A protein surface that mixes exposed aliphatic side chains, carboxylates and open backbone asks a binder to shed water from the hydrophobic groups without stranding the polar ones. The site considered here, on the bacterial sulfur reduction protein DsrE, posed this problem across a loop, a short strand and the neighbouring helices.

The target sequence was: MKILHLLAAPPRTPSSTQFWQTVQEELGSGKTVSAYLLHEGASALLDPRLAKVVGQGLRLFACPRAVDSFAPQATVELVLGGPGLLAELIERSDSIESYNPS

The binder was a nanobody (VHH) with the starting sequence: QVQLQESGGGLVQPGGSLRLSCAASGFSISPYTMSWVRQAPGEGREWVSSIKSDGITKYYDDSVKGRFTIARDNVKNTLYLLMDSLKSDDTAVYYCTTYAPIEGTDFYYLVWGQGTQVTVSS

Structure prediction before any mutation:
Amino acid sequence: MKILHLLAAPPRTPSSTQFWQTVQEELGSGKTVSAYLLHEGASALLDPRLAKVVGQGLRLFACPRAVDSFAPQATVELVLGGPGLLAELIERSDSIESYNPS
Amino acid sequence: QVQLQESGGGLVQPGGSLRLSCAASGFSISPYTMSWVRQAPGEGREWVSSIKSDGITKYYDDSVKGRFTIARDNVKNTLYLLMDSLKSDDTAVYYCTTYAPIEGTDFYYLVWGQGTQVTVSS
Repeated sequence: MKILHLLAAPPRTPSSTQFWQTVQEELGSGKTVSAYLLHEGASALLDPRLAKVVGQGLRLFACPRAVDSFAPQATVELVLGGPGLLAELIERSDSIESYNPS
Repeated sequence: QVQLQESGGGLVQPGGSLRLSCAASGFSISPYTMSWVRQAPGEGREWVSSIKSDGITKYYDDSVKGRFTIARDNVKNTLYLLMDSLKSDDTAVYYCTTYAPIEGTDFYYLVWGQGTQVTVSS
């Protein structure tokens, strides 16, 4: 089962908190977990928790415009991609969860 | 071919100044945020500063804030780092970096320069 999480919520919101909790629980149960960061969700690249979940197997992707706008200081080794990458991730996933600012 | 090439490093005494340059070729820096990252011997890479495409919005690590100034010249396709009040802790190889597009795709990858050595010693 392949799960895709779409994170658009900024840090310190209920949606962002739910994202971190859910991803950690799913990785702990051995599920295949991916995240696509967009909008204010790109600020997760600056979160110290990120290295841990990536080390646990999280497959991480992000929108290049979101990174430029909300995490310009990030120098994380990952591939960025726009709508084409997102569409491919959606098509390959069995379930999708979204985490929006409101 | 996408390339970043740093220059301007050298040996300087504590309290001294240096200006680093990063010349980009094979792409325009104009639309992209540009960053400086440094690596001291035996240590991981440390982010130093970033500047957005507007040339006005700038970010600095707390350890360099007030001493370093990042700037860009989009016409010359060049990024700068002006370093003042240098300390021995600033000794490192300095790299410029950016997320640049892979030609023929909608993917971006992190491009690094080859680095320039800055040594601050008494």

All structures and outcomes were computed, so statements about binding describe the quality of a modelled interface and were never tested by experiment. Residues are numbered sequentially along each chain, not by an antibody scheme. Each mutant was made from, and compared with, the best design so far.

Y99S, in CDR3, was predicted to impair binding. Neither the starting design nor this mutant could be placed reliably on the target, so no contacts explained the difference.

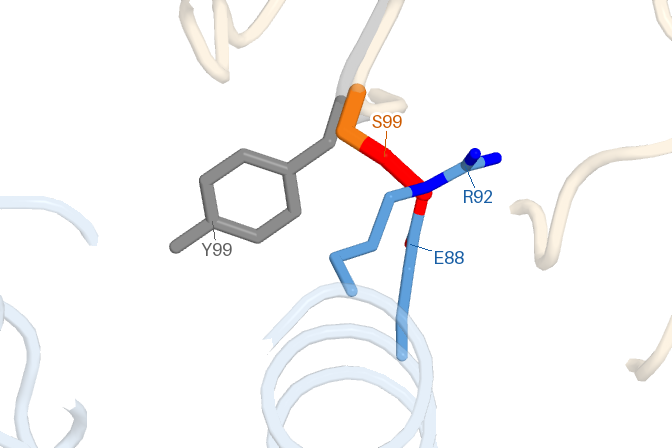
Y99S near target Glu88 and Arg92, with the old binder laid onto the new pose, the old side chain in gray, the new in orange and target residues in blue. The close-ups each come from a single predicted structure, whose polar contacts are dashed; some don't hold up in repeat predictions, and the text doesn't count them.

D106H, also in CDR3, was likewise predicted to be damaging. The pose remained uncertain, leaving the cause unknown, and the starting design was retained.

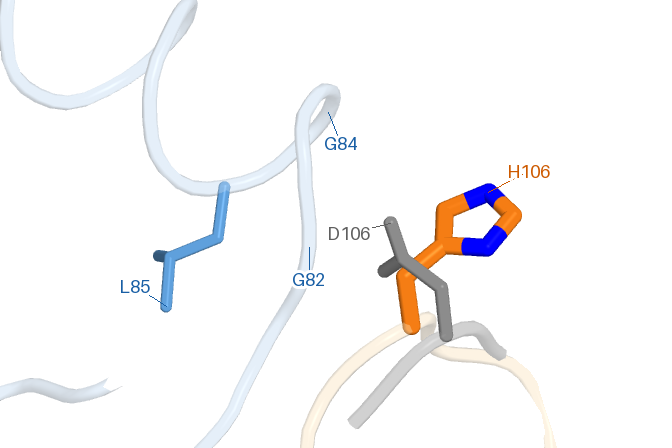
D106H beside target Gly82, Gly84 and Leu85.

F107Y was predicted to improve binding and was carried forward. A credible pose now emerged, in which Tyr107 of CDR3 lay against target Val79 and Leu85 and hydrogen-bonded to Glu88. The added hydroxyl probably helped to fix the ring where hydrophobic surface met a carboxylate.

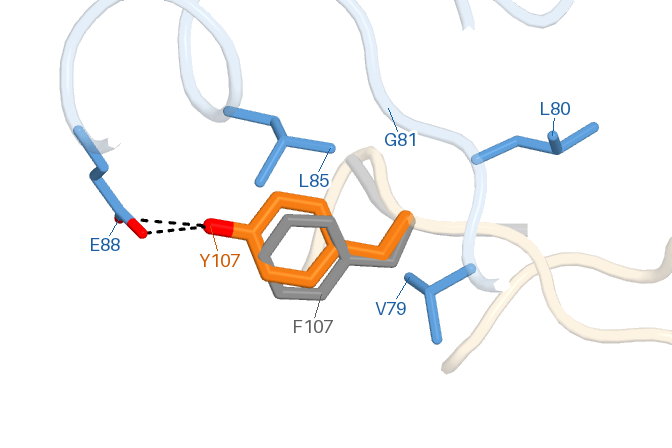
F107Y with target Val79, Leu85 and Glu88.

For Y59R, in CDR2, the prediction was severely impaired binding. Tyr59 had rested on target Pro72, and with arginine the pose was no longer dependable. A flexible, charged chain was presumably a poor substitute for the flat face that an aromatic ring offers proline.

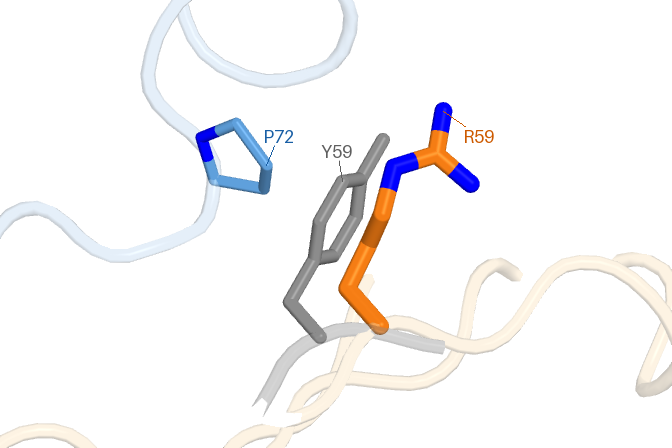
Y59R next to target Pro72.

Y109R was predicted to be advantageous, making F107Y/Y109R the best design so far. Tyrosine and arginine at this CDR3 position each only grazed target Leu78, so the contacts did not account for the gain.

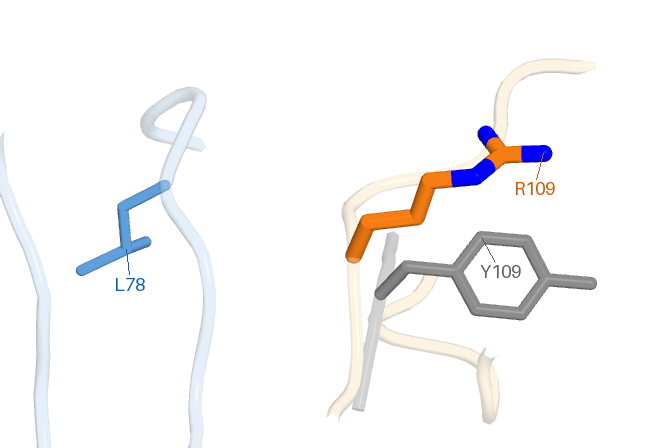
Y109R alongside target Leu78.

Y99T was predicted to be strongly damaging. In the best design so far, Tyr99 hydrogen-bonded to the backbone of target Val76 and pressed against Leu78 and Leu80. The mutant had no reliable pose, perhaps because threonine carries its hydroxyl on too short a side chain to do either job.

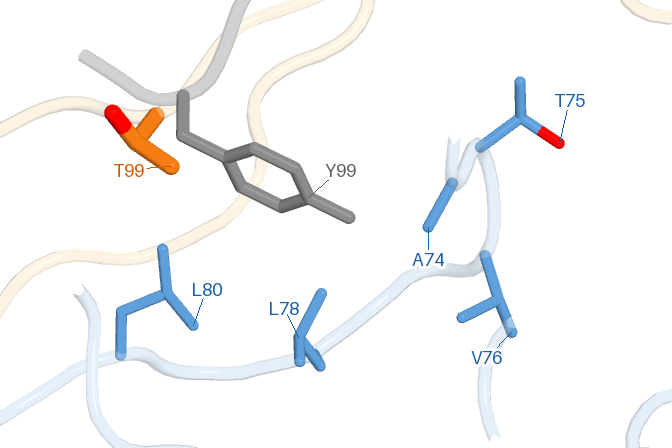
Y99T facing target Val76, Leu78 and Leu80.

Y99L, too, was predicted to impair binding greatly, and its placement was unresolved. Leucine preserved hydrophobic character but lacked both ring and hydroxyl, suggesting that hydrophobicity alone was insufficient beside target Leu78 and Leu80.

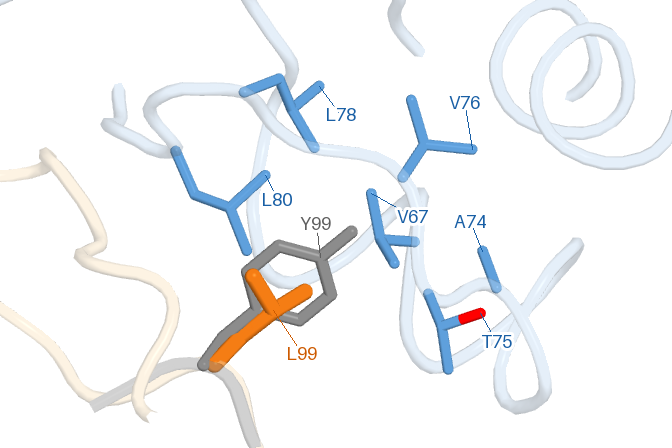
Y99L laid onto the earlier design's pose, with target Val76, Leu78 and Leu80.

An improvement in binding was predicted for Y108L, and F107Y/Y108L/Y109R became the best design so far. Tyr108 of CDR3 had contacted target Pro64 and Leu80 while forming a main-chain hydrogen bond with the Leu80 backbone. Leucine gave up Pro64 but kept both interactions with Leu80. The smaller side chain may have fitted more comfortably against the strand, although no new contact explained the benefit.

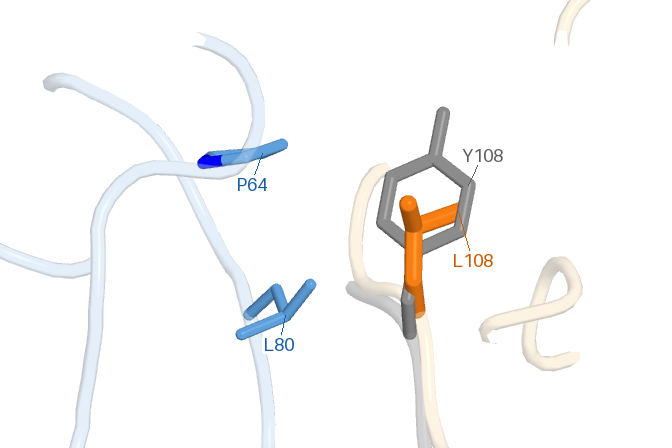
Y108L with target Pro64 and Leu80.

L110E was predicted to be highly damaging. Leu110 of CDR3 had leaned on target Thr75 and Glu77, whereas the mutant could not be positioned with confidence. Glutamate probably both removed nonpolar packing and brought a negative charge up to the target's carboxylate.

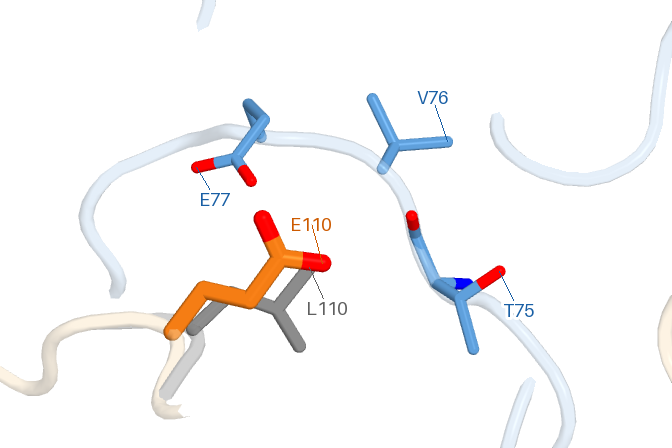
L110E laid onto the earlier design's pose, near target Thr75, Val76 and Glu77.

With Y107E, binding was predicted to be impaired. Glutamate still touched target Val79 but lost the Leu85 contact and the hydrogen bond to Glu88. It instead placed a like charge near Glu88, plausibly turning an attraction into a repulsion.

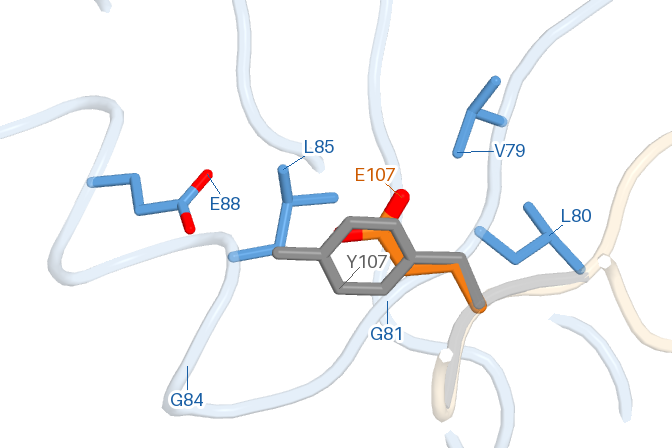
Y107E among target Val79, Leu85 and Glu88.

S35D, in CDR1, was predicted to impair binding severely. Ser35 had made only glancing contact with target Pro72 and Thr75, yet aspartate left no trustworthy pose. One possible reason was the cost of desolvating a charge in the confined space beneath the target loop.

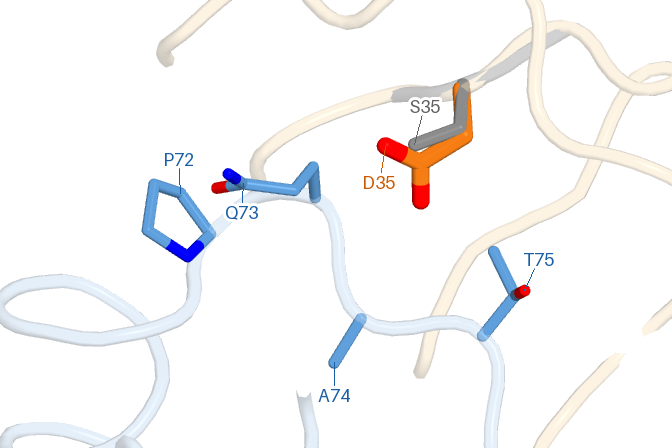
S35D laid onto the earlier design's pose, by target Pro72 to Thr75.

Y59F was predicted to be tolerated, with essentially no change, and was not adopted. Phenylalanine sat on target Pro72 as tyrosine had. Together with the arginine mutant, this implied that the ring mattered here and the hydroxyl was dispensable.

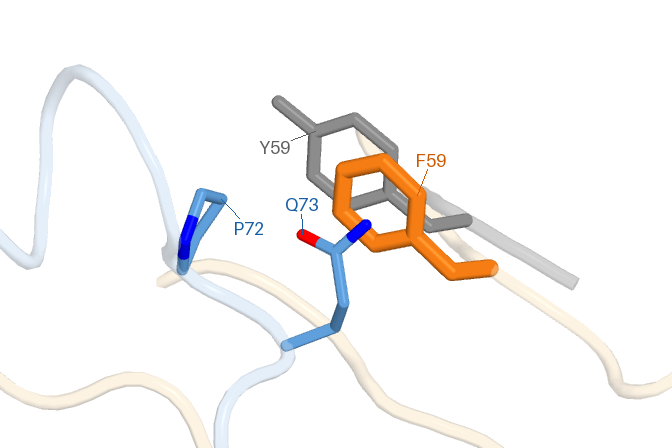
Y59F beside target Pro72 and Gln73.

L108I was predicted to be damaging. Isoleucine retained the packing and backbone hydrogen bond with target Leu80 and added a contact with Pro64, so the contacts offered no clear explanation. Branching at the β-carbon may have suited the space less well. As with tyrosine, reaching Pro64 brought no evident advantage.

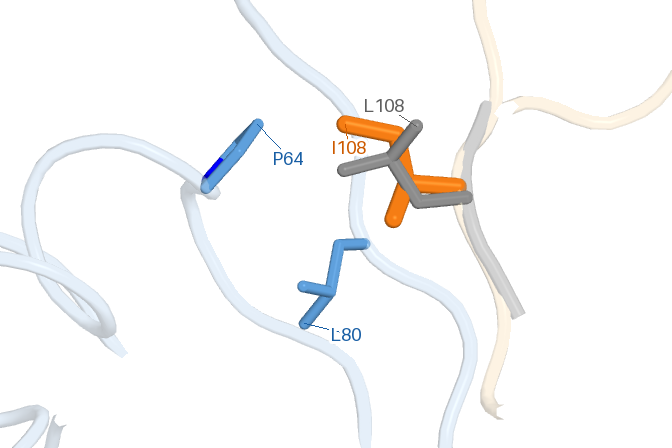
L108I near target Pro64 and Leu80.

The CDR2 mutation K52R was predicted to impair binding. Arginine kept lysine's hydrogen bond to the backbone of target Asp68 and added packing and a salt bridge with that residue, but binder Ser50 lost contact with target Gln73. Accommodating the guanidinium group may have cost more in local fit than the ion pair returned.

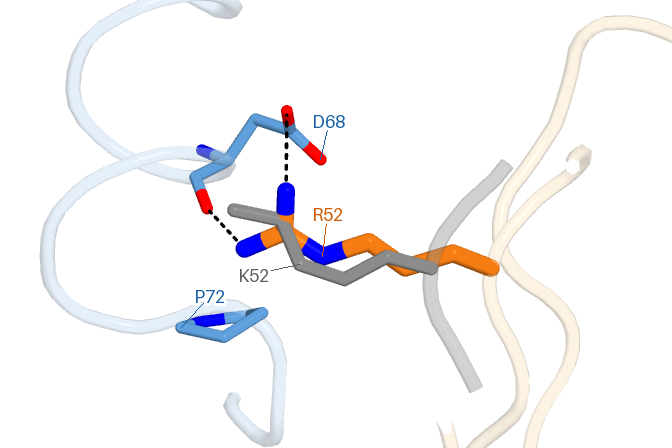
K52R with target Asp68 and Pro72.

S50Q, also in CDR2, was predicted to be very damaging. Serine had fitted against target Gln73, whereas glutamine merely brushed Pro72. Binder Val37 and Tyr59 also lost their contacts with target Thr75 and Pro72, respectively. Binder Lys52 gained packing and a salt bridge with target Asp68, and binder Trp112 reached Thr75, but these did not compensate. The longer side chain probably displaced the target loop from its seat.

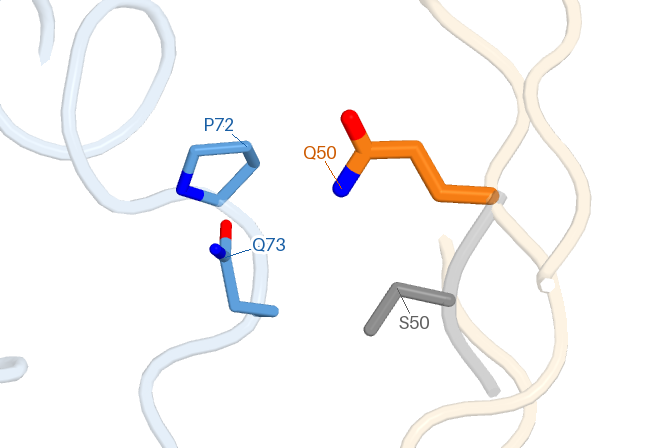
S50Q next to target Pro72 and Gln73.

Y99F was predicted to impair binding, though less drastically than threonine or leucine had at this position. The ring still covered target Leu78 and Leu80, but the hydrogen bond to the Val76 backbone was gone. New salt bridges from binder Lys52 and Arg109 to target Asp68 and Glu77, respectively, did not make up the loss, which pointed to a real role for this hydroxyl.

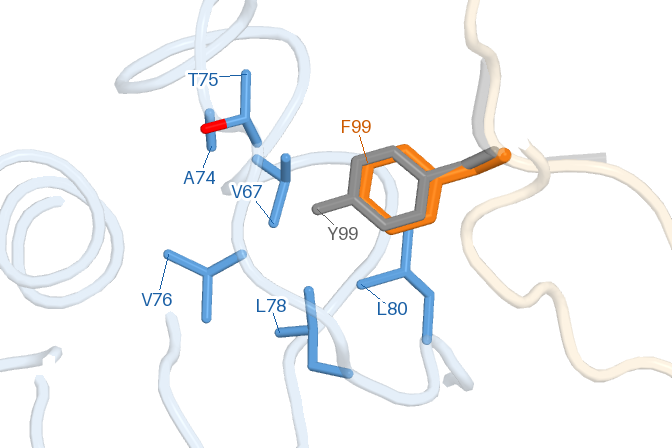
Y99F opposite target Val76, Leu78 and Leu80.

A large impairment of binding was predicted for Y99R. Arginine reached target Leu80 but kept neither the Leu78 contact nor the bond to Val76, and binder Ser50 parted from target Gln73. Length and hydrogen-bond donors apparently could not replace a neutral ring beside these leucines.

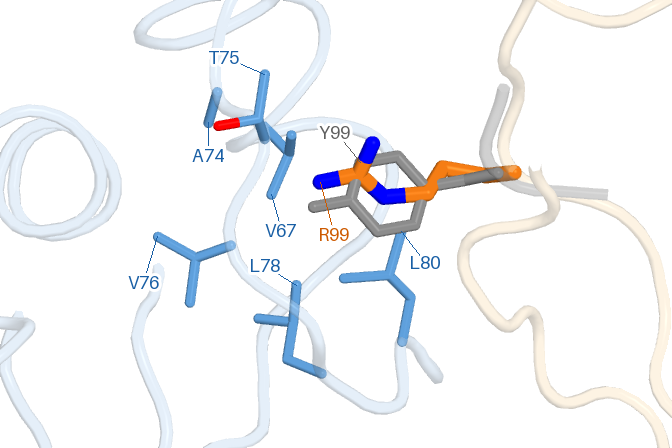
Y99R with target Val76, Leu78 and Leu80.

Y107I was predicted to be damaging. Isoleucine held on to target Leu85 but lost Val79 and the hydrogen bond to Glu88, and a new salt bridge between binder Lys52 and target Asp68 did not offset this. Of the residues tried at position 107, only tyrosine seemed able to serve both the hydrophobic patch and its acidic edge.

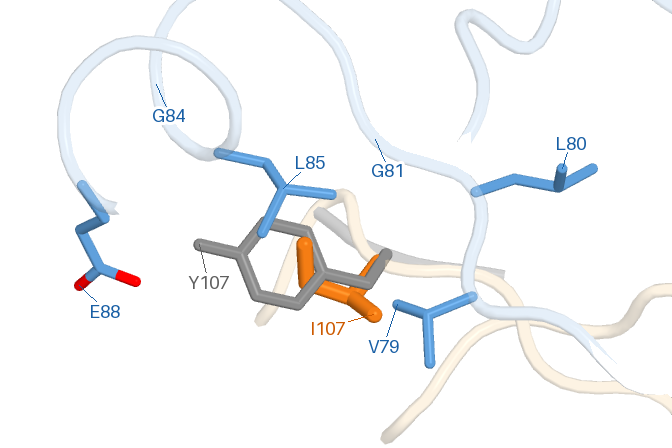
Y107I beside target Val79, Leu85 and Glu88.

Y99V was predicted to impair binding sharply, and no convincing pose was obtained. Valine presumably lacked the reach to span target Leu78 and Leu80, and it had no hydroxyl to offer the Val76 backbone.

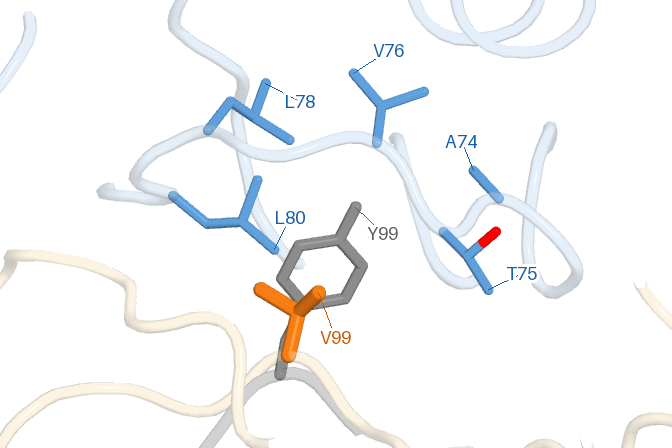
Y99V laid onto the earlier design's pose, with target Val76, Leu78 and Leu80.

The best design overall was F107Y/Y108L/Y109R, which was predicted to bind far better than the start, although its interface was modelled with only moderate confidence. Its sequence was: QVQLQESGGGLVQPGGSLRLSCAASGFSISPYTMSWVRQAPGEGREWVSSIKSDGITKYYDDSVKGRFTIARDNVKNTLYLLMDSLKSDDTAVYYCTTYAPIEGTDYLRLVWGQGTQVTVSS

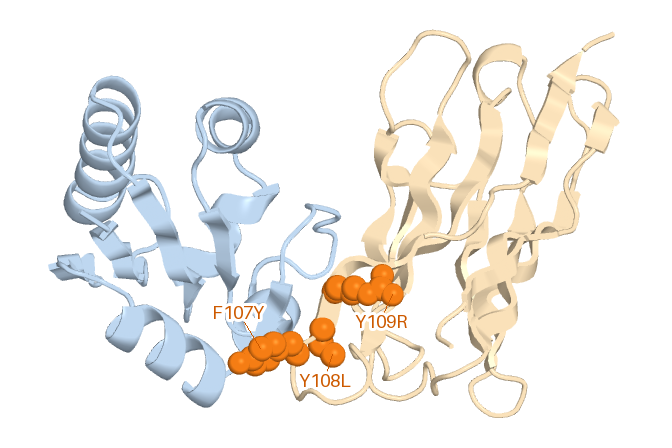
The whole final complex, with the target in pale blue, the binder in pale orange and the side chains of F107Y/Y108L/Y109R as orange spheres.

The predictions favored a binder whose CDR3 covered the target's hydrophobic strand while satisfying the polar groups around it. Tyrosine was preferred at binder positions 99 and 107, where the rings met aliphatic side chains and hydrogen bonds reached the target's Val76 backbone and Glu88. Leucine suited position 108, paired with target Leu80, and position 110, against target Thr75 and Glu77. Arginine was preferred to tyrosine at 109, for no evident structural reason.

Around the target loop, the models favored an aromatic ring at binder position 59, small serines at 35 and 50, and lysine over arginine at 52. Binder Thr33 also engaged target Asp68 and Pro72, binder Val37 and Thr97 met target Thr75, and binder Trp47 and Trp112 contacted target Gln73 and Glu77, respectively, although none of these was varied. The predictions argued against acidic residues at binder positions 35, 107 and 110, added bulk at 50, loss of the ring at 59 or 99, and salt bridges gained at the expense of existing packing or hydrogen bonds.